# Side-chain swaps in a nanobody against a Malvaceae Rad60/SUMO-like domain-containing protein

Target, a Rad60/SUMO-like domain-containing protein from Malvaceae: MTKIKGLSRVKEEDPIVVKVQGQTQANTLNYWMGRNTPLRFLMLDYCERTGAVFEYTRFHVDGLRISSTKTPHDLEMEDGDIIDANSNQSGG

Starting binder, a 114-residue nanobody: QVQLQESGGGLVQAGGSLRLSCAASGSLSSFSFVGWYRQAPGKQREFVAISYKDLTAYAGSVKGRFTISRDNAKNTVYLQMNSLEPEDTAVYYCNVSSPGTGYWGQGTQVTVSA

Co-folded model of the target and the binder:
């Protein structure tokens, strides 16, 4: 997944906007995240607001599973980046 | 609109303590996250502490020395800062947010002298 991010790579904006994209459009939420804020807090809030069970929900950036202890900085995220959330529902 | 007003900043000697307060003009309980950030001159703003419900997290540089808390009934967020070091000198900002919205205070200066 290629993004045109050559403009402002690392800093400048703090916080940044992170989109959490669920399995439905109703479960897509935009978060203001500090670049060094643990993603666990975003993940917990997302699960609560969407009715997902945290233990059964996985989060991915560009197809890679992400640990809840990582920060946007650790994952080199930029403003507008997307986290995919799903409940272990595979293929079908 | 929610307005945030920080207080409690000032000059303190290294090793000292300071407690920052951030009063919100609206209901603090309507936001998922409350937190503190800081910005030293010439540096970018950095995360200090965040609270989500009864959970908290801290930047590594302040863990064990700083404690965030909030009182939703008083619409106030606190940052207790102990064992202050000159490196903690910065303008401290409180922040509240939920998906799609967020607000910042105007900041309060904390200066830690050797």
């Amino acid at each position: 997944m290629t993004k045109i991010k050559g403009l402002s790579r690392v800093k400048e904006e703090d916080p940044i906007v992170v989109k959490v994209q669920g399995q439905t459009q109703a479960n897509t939420l935009n978060y203001w995240m500090g670049r060094n804020t643990p993603l666990r807090f975003l993940m917990l809030d997302y699960c609560e607001r969407t009715g997902a069970v945290f233990e059964y929900t996985r989060f991915h950036v560009d197809g890679l599973r992400i640990s809840s202890t990582k920060t946007p900085h650790d994952l080199e995220m930029e403003d507008g980046d997307i986290i995919d959330a799903n409940s272990n529902q595979s293929g079908g | 609109q929610v307005q945030l007003q920080e207080s409690g900043g000032g000059l303190v000697q290294a090793g000292g303590s300071l407690r920052l307060s951030c009063a919100a003009s609206g209901s603090l309980s309507s936001f998922s996250f409350v937190g503190w950030y800081r910005q030293a001159p010439g540096k970018q703003r950095e995360f200090v502490a965040i609270s989500y419900k009864d959970l908290t997290a801290y930047a590594g540089s302040v863990k064990g020395r700083f404690t965030i808390s909030r009182d939703n009934a008083k619409n106030t967020v606190y940052l207790q800062m102990n064992s202050l070091e000159p490196e903690d000198t910065a303008v401290y900002y409180c922040n509240v947010s939920s998906p799609g919205t967020g607000y910042w205070g105007q900041g309060t200066q904390v200066t830690v002298s050797a």

The site comprised a helical face of the target (Arg40 to Arg49), a strand (Asn30 to Met33) and loops holding Asp14, Pro15, Gly34 and Asn36 to Pro38. The binder's CDR1 and CDR2 met the helix, CDR3 lay by the strand, and framework residues reached the loops. Numbering is sequential along each chain and follows no antibody scheme.

All structures and binding effects described here were computed, and none was measured. Each mutant was made from and compared with the reference, meaning the best design up to that point, initially the starting binder.

## S32K, Y52L and L55R

The sequence containing S32K, Y52L and L55R was predicted to bind the target far more loosely. In the reference, binder Ser32 hydrogen-bonded to target Asp45 and Arg49, while binder Leu55 rested on target Phe41. Binder Tyr52 lay across target Phe41, Leu44 and Asp45 and hydrogen-bonded to Glu48. The mutant could not be placed reliably. Losing a ring and adding positive charges near the target's Phe41 and Arg49 could each have contributed, and the swaps were discarded together.

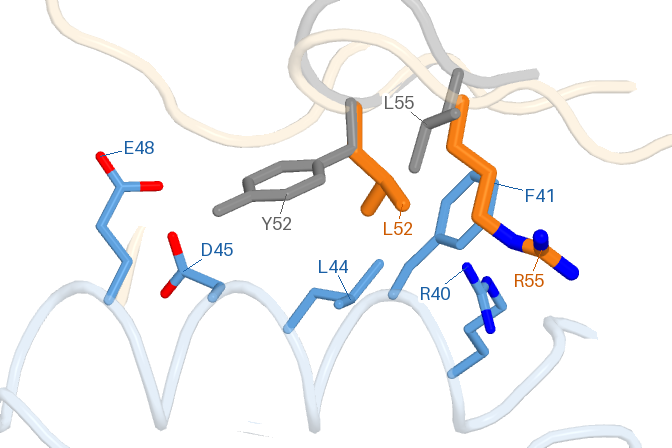
Y52L and L55R overlaid on the reference pose near target Phe41, Leu44 and Glu48, with old side chains gray, new ones orange and target residues blue. Only one of the repeated predictions is pictured each time, with dashes for its possible hydrogen bonds; the discussion ignores those that don't recur across predictions.

## Y52F

In the Y52F mutant, the predicted interaction with the target was essentially preserved. Binder Phe52 still covered target Phe41, Leu44 and Asp45, but had no hydroxyl to bond with Glu48. This suggested that the ring mattered more than the hydrogen bond. The reference kept tyrosine.

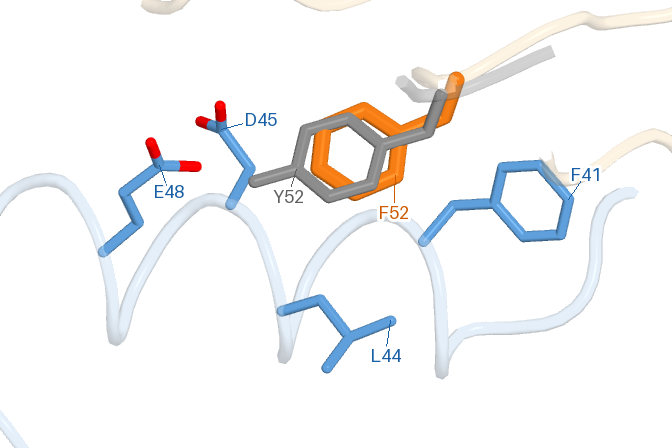
Y52F beside target Phe41, Leu44, Asp45 and Glu48.

## Y52F, L55Y and T56A

Combining Y52F, L55Y and T56A was computed to be strongly unfavorable for binding. The binder's Tyr52 and Leu55 had both rested on target Phe41, which binder Thr56 only grazed. The mutant gave no dependable complex and was dropped. Since Y52F alone was tolerated, suspicion fell on the bulkier Tyr55, on Ala56 or on the combination.

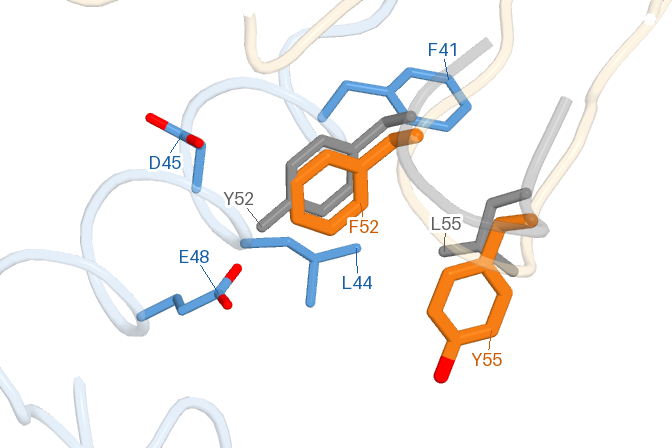
Y52F and L55Y with target Phe41, Leu44, Asp45 and Glu48.

## S32G, I50V and T101G

With S32G, I50V and T101G, the binder's predicted hold on the target became tighter. Binder Gly32 gave up the serine's hydrogen bonds to target Asp45 and Arg49, but the backbone of binder Ser30 now bonded to Arg49. Binder Val50 kept the isoleucine's contacts with target Thr37 and Phe41, and binder Gly101, like the threonine, only brushed target Trp32.

Binder Phe33 exchanged its contact with target Asp45 for the nonpolar Met33 and Leu42, while binder Ala57 left target Phe41. The smaller side chains may have let Phe33 settle into more hydrophobic surroundings, although no single swap could be credited. This mutant became the reference.

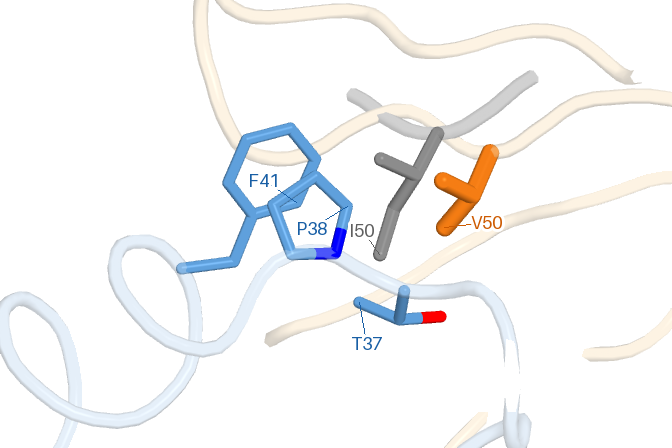
I50V next to target Thr37, Pro38 and Phe41.

## Y52M

Relative to the new reference, Y52M gave a much poorer predicted binder and was not kept. Binder Tyr52 had covered target Phe41, Leu44 and Asp45, bonding to Glu48 and now also to the Asp45 backbone. With methionine, no reliable pose emerged. As phenylalanine had been tolerated earlier, a flexible chain probably could not replace a flat ring against this helix.

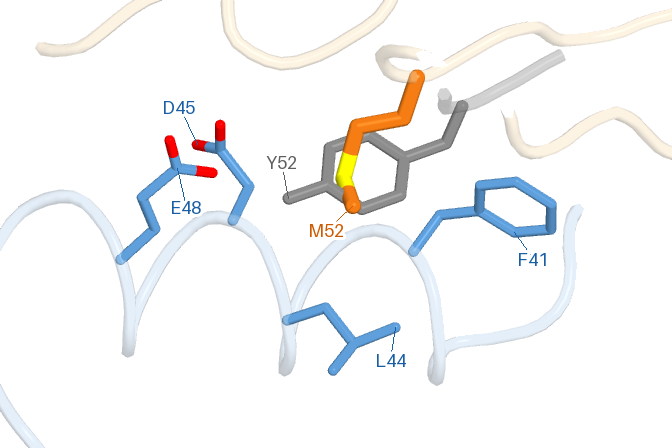
Y52M near target Phe41, Leu44, Asp45 and Glu48.

## Y52F, L55V and S98T

The mutant carrying Y52F, L55V and S98T was predicted to bind far more loosely than the reference. Binder Phe52 stayed against the helix without the tyrosine's hydrogen bonds, and binder Val55 touched target Leu44 as well as Phe41. Binder Thr98, like the serine, only skimmed the target strand.

Elsewhere, the binder gained contacts with target Thr37 and Glu13. However, its Ala57 left target Pro38, its Ser97 stopped packing against target Trp32, and its Gly100 lost a backbone hydrogen bond to target Asn30. These mixed changes did not clearly explain so large a drop, and the reference stood.

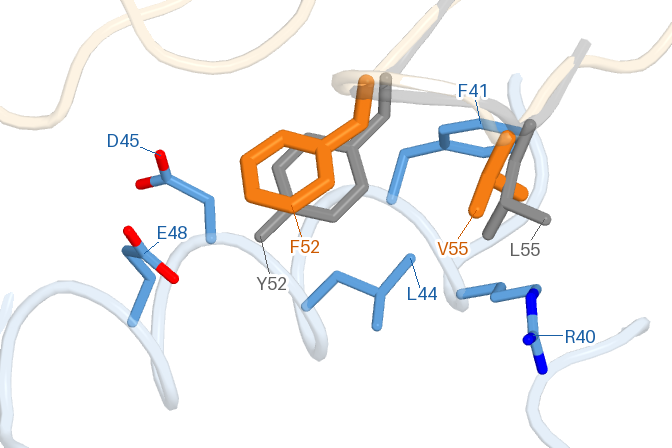
Y52F and L55V with target Arg40, Phe41, Leu44, Asp45 and Glu48.

## S98D, G100Y and G102D

The sequence containing S98D, G100Y and G102D bound the target much more loosely in the prediction and was set aside. Binder Ser98 and Gly102 had made only glancing contacts around target Trp32, while binder Gly100 paired its backbone with target Asn30. The mutant had no trustworthy placement. Replacing both glycines may have restricted the shape of CDR3, and the added charges may have been costly to bury.

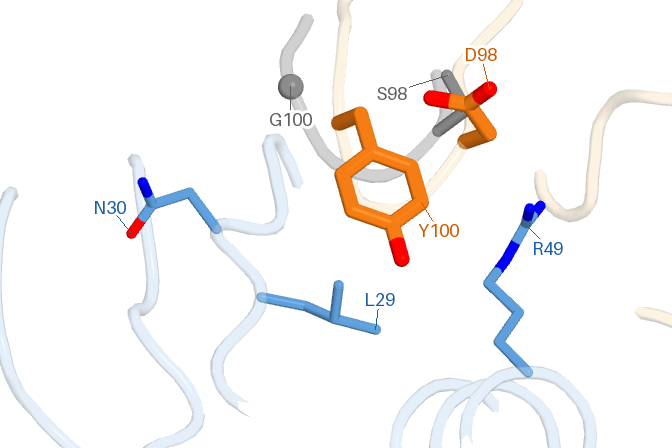
G100Y and S98D overlaid on the reference pose near target Leu29, Asn30 and Arg49.

## G102P

In the G102P mutant, the modelled interaction with the target was greatly weakened. Binder Pro102 pressed against target Trp32, which the glycine had only grazed, but the backbone bond between binder Gly100 and target Asn30 disappeared. Proline restricts the backbone and lacks an amide hydrogen, so it may have distorted CDR3 in return for little added contact. It was not adopted.

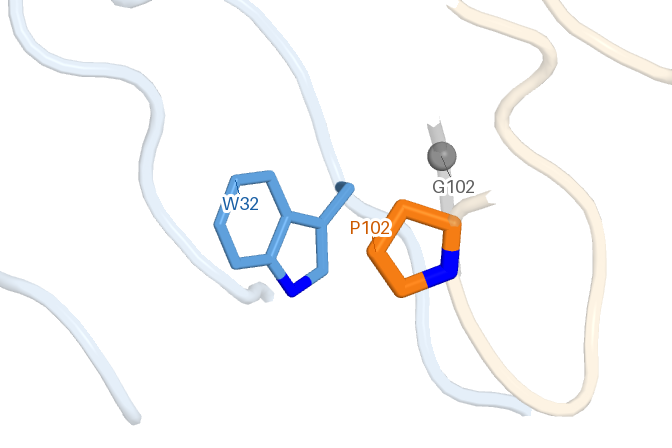
G102P beside target Trp32.

## F33W, A57R and G100D

Together, F33W, A57R and G100D were predicted to be highly unfavorable for binding. Binder Phe33 had sat among target Tyr31, Met33, Phe41 and Leu42. Binder Ala57 had touched target Pro38, and binder Gly100 had bonded to target Asn30. No credible complex was obtained. Each swap put a larger residue at an existing contact, so crowding was plausible but could not be traced to any one of them. The reference was unchanged.

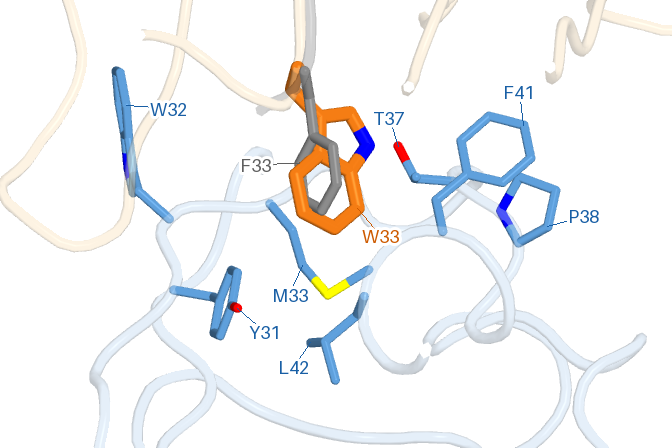
F33W overlaid on the reference pose among target Tyr31, Met33, Phe41 and Leu42.

## G102W

G102W tightened the binder's predicted hold on the target. Where the glycine had only brushed target Trp32, binder Trp102 spread across target Asp14, Pro15, Trp32, Met33 and Gly34. Binder Tyr37 gained packing and a hydrogen bond with target Asp14, and binder Phe33 reached target Thr37.

The broad indole apparently covered a surface between strand and loop that neither glycine nor proline could fill. This seemed to outweigh the contacts lost between binder Pro99 and target Leu29, binder Trp104 and target Pro15, and binder Gly100 and target Asn30. That last bond was therefore dispensable here, and its loss alone was unlikely to explain the proline result. G102W joined the reference.

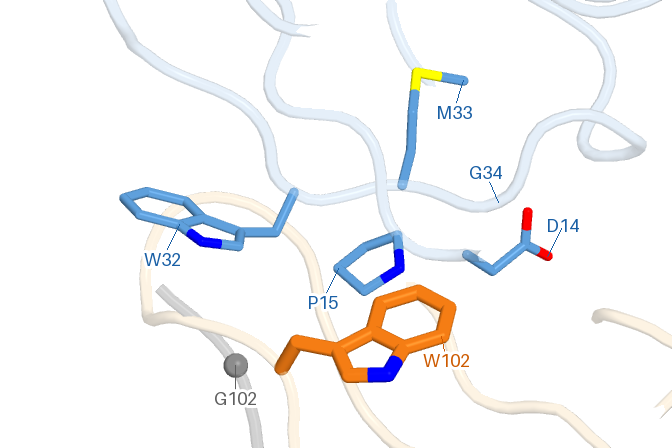
G102W with target Asp14, Pro15, Trp32, Met33 and Gly34.

## G101A

Relative to the reference, G101A gave a roughly equivalent predicted binder. Binder Ala101 had the same marginal contact with target Trp32 as the glycine. The binder regained contacts with target Leu29, Asn30 and Asp45, while its Phe33 left target Met33 and Thr37 and its Trp102 left target Asp14. These shifts appeared to cancel, and glycine was retained.

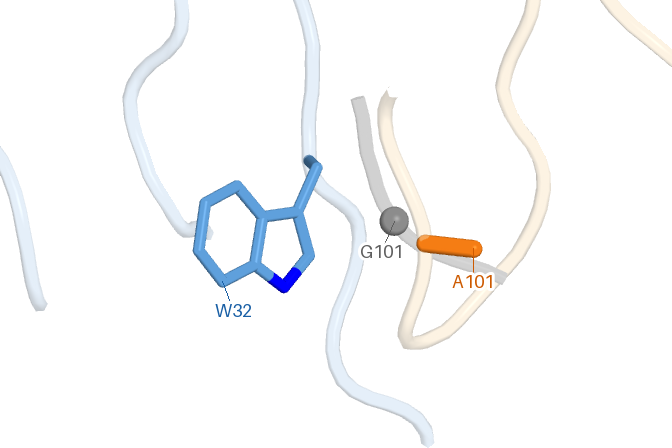
G101A near target Trp32.

## F33R

F33R was predicted to bind far more loosely than the reference. Binder Phe33 had been surrounded by target Tyr31, Met33, Thr37, Phe41 and Leu42, whereas the arginine mutant could not be positioned with confidence. A charged group was probably too costly to bury in this largely nonpolar pocket, and phenylalanine stayed.

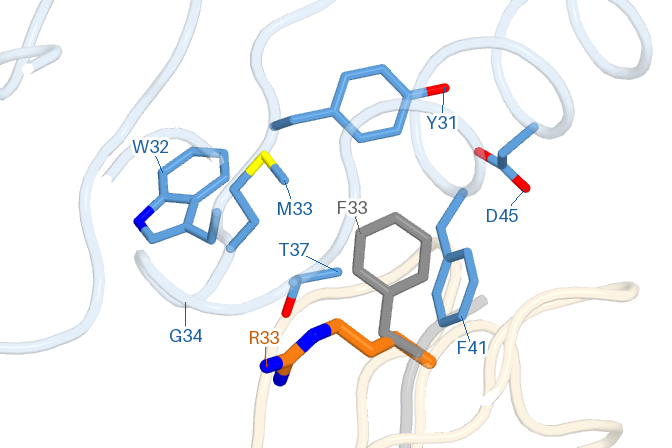
F33R overlaid on the reference pose near target Tyr31, Met33, Thr37 and Phe41.

## V50I, G101S and W102G

The sequence containing V50I, G101S and W102G was computed to bind the target much more loosely. Binder Ile50 met target Thr37 and Phe41 as the valine had, and binder Ser101 made no lasting contact. Binder Gly102 kept only a light touch on target Trp32, and the bond from binder Tyr37 to target Asp14 was lost. Binder Phe33 slipped from target Met33 and Thr37 toward Asp45.

Regained contacts with target Phe41 and Leu29 did not compensate. Removing the tryptophan probably explained part of the decline, given its earlier benefit alone, but the other swaps may have added to it. None was kept.

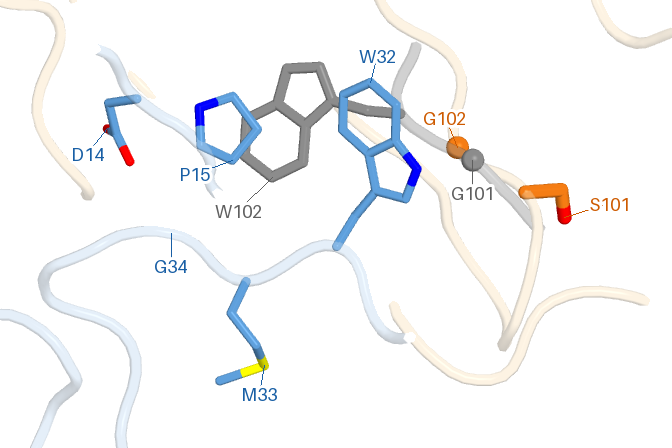
W102G and G101S with target Asp14, Pro15, Trp32, Met33 and Gly34.

## S51D, S97T and P99L

In the S51D, S97T and P99L mutant, the predicted interaction was severely weakened. Binder Ser51 had lain at the edge of target Phe41. Binder Ser97 had rested on target Trp32 and bonded to its backbone, and binder Pro99 had contacted target Tyr31 and Arg49. The mutant yielded no reliable pose and was dropped. Either a charge near the target's Phe41 or a reshaped CDR3 could have been responsible.

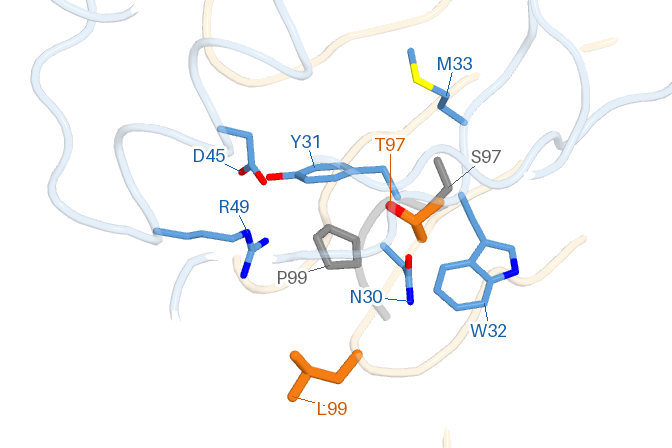
P99L and S97T overlaid on the reference pose near target Tyr31, Trp32 and Arg49.

## Y52I

Y52I was strongly unfavorable for predicted binding and was not carried forward. It removed the binder's ring from target Phe41, Leu44 and Asp45, along with the hydrogen bonds to Asp45 and Glu48, and left no dependable placement. As with methionine, hydrophobicity without an aromatic ring appeared insufficient.

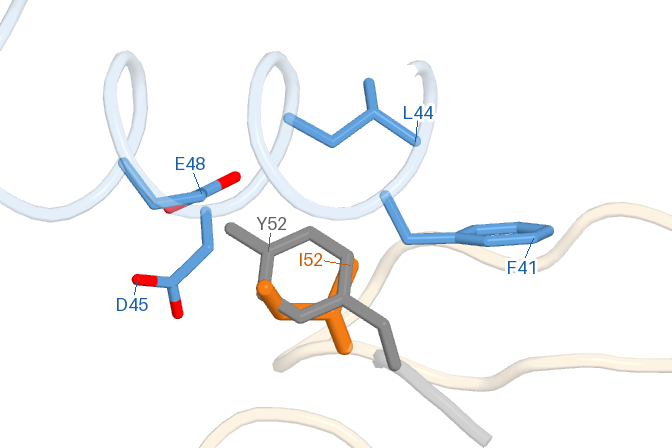
Y52I beside target Phe41, Leu44, Asp45 and Glu48.

## V50T

With V50T, the binder's predicted hold on the target was looser. Binder Thr50 still touched target Thr37 and Phe41. Binder Arg45 gained target Glu13, but binder Tyr37 lost target Asp14 and binder Tyr52 lost its bond to the target's Asp45 backbone. Threonine resembles valine in shape, so its polar hydroxyl was the likely drawback beside the target's Phe41. Valine remained.

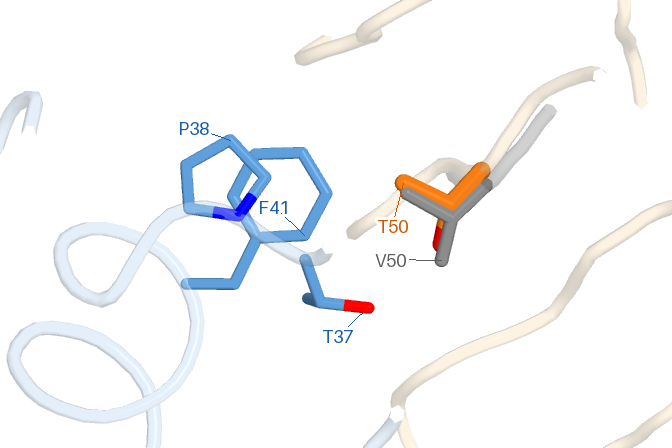
V50T next to target Thr37, Pro38 and Phe41.

## F33E

Relative to the reference, F33E gave a far poorer predicted binder and was discarded. The binder's ring no longer filled the pocket formed by target Tyr31, Met33, Thr37, Phe41 and Leu42, and the complex could not be modelled reliably. Together with the arginine result, this suggested that the pocket accepted neither charge in place of a nonpolar ring.

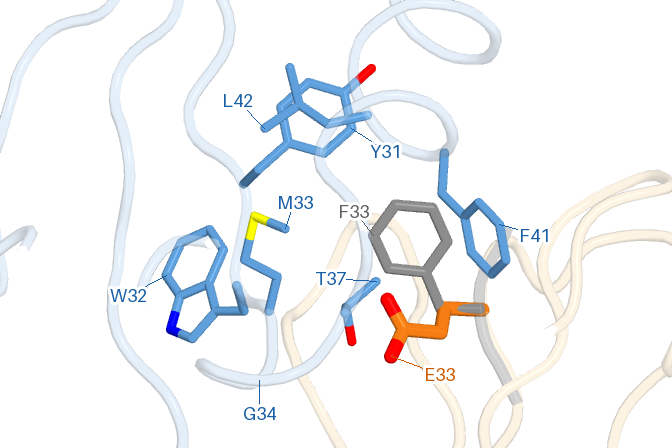
F33E overlaid on the reference pose among target Tyr31, Met33, Phe41 and Leu42.

## Final design and target preferences

The best design carried S32G, I50V, T101G and G102W. It was predicted to bind far better than the starting nanobody, with a confidently modelled interface.

Final sequence: QVQLQESGGGLVQAGGSLRLSCAASGSLSSFGFVGWYRQAPGKQREFVAVSYKDLTAYAGSVKGRFTISRDNAKNTVYLQMNSLEPEDTAVYYCNVSSPGGWYWGQGTQVTVSA

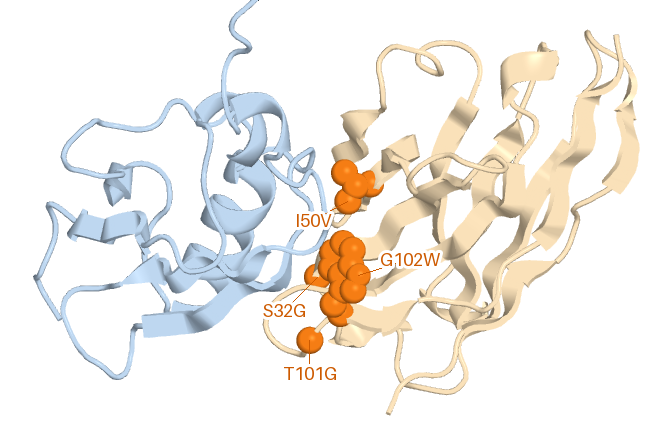
The final complex, with the target pale blue, the binder pale orange and the side chains that differ from the start shown as orange spheres.

The predictions favored aromatic side chains at three binder positions. Phe33 filled the pocket between the target's strand and helix. Tyr52 covered the helix at target Phe41, Leu44 and Asp45, and phenylalanine served equally well there in the starting design. Trp102 spanned target Trp32 to Gly34 and the loop at Asp14 and Pro15.

Around these anchors, the predictions favored nonpolar valine over threonine at binder position 50 and accepted glycine or alanine at 101. Gly32 was favored only as part of a combined change. The final model also kept binder Leu55 and Ala57 against target Phe41 and Pro38, respectively, and binder Ser97 and Pro99 along the target strand. It retained a salt bridge from binder Lys53 to target Glu48, whose contribution was never tested.

The predictions disfavored charge at binder position 33, methionine or isoleucine at 52, and proline or a return to glycine at 102. Every mutant that replaced binder Leu55 or Gly100 was also predicted to bind much worse, although those swaps always came with others. Overall, the modelled target favored well-fitted rings on its nonpolar surfaces and tolerated the loss of several individual hydrogen bonds.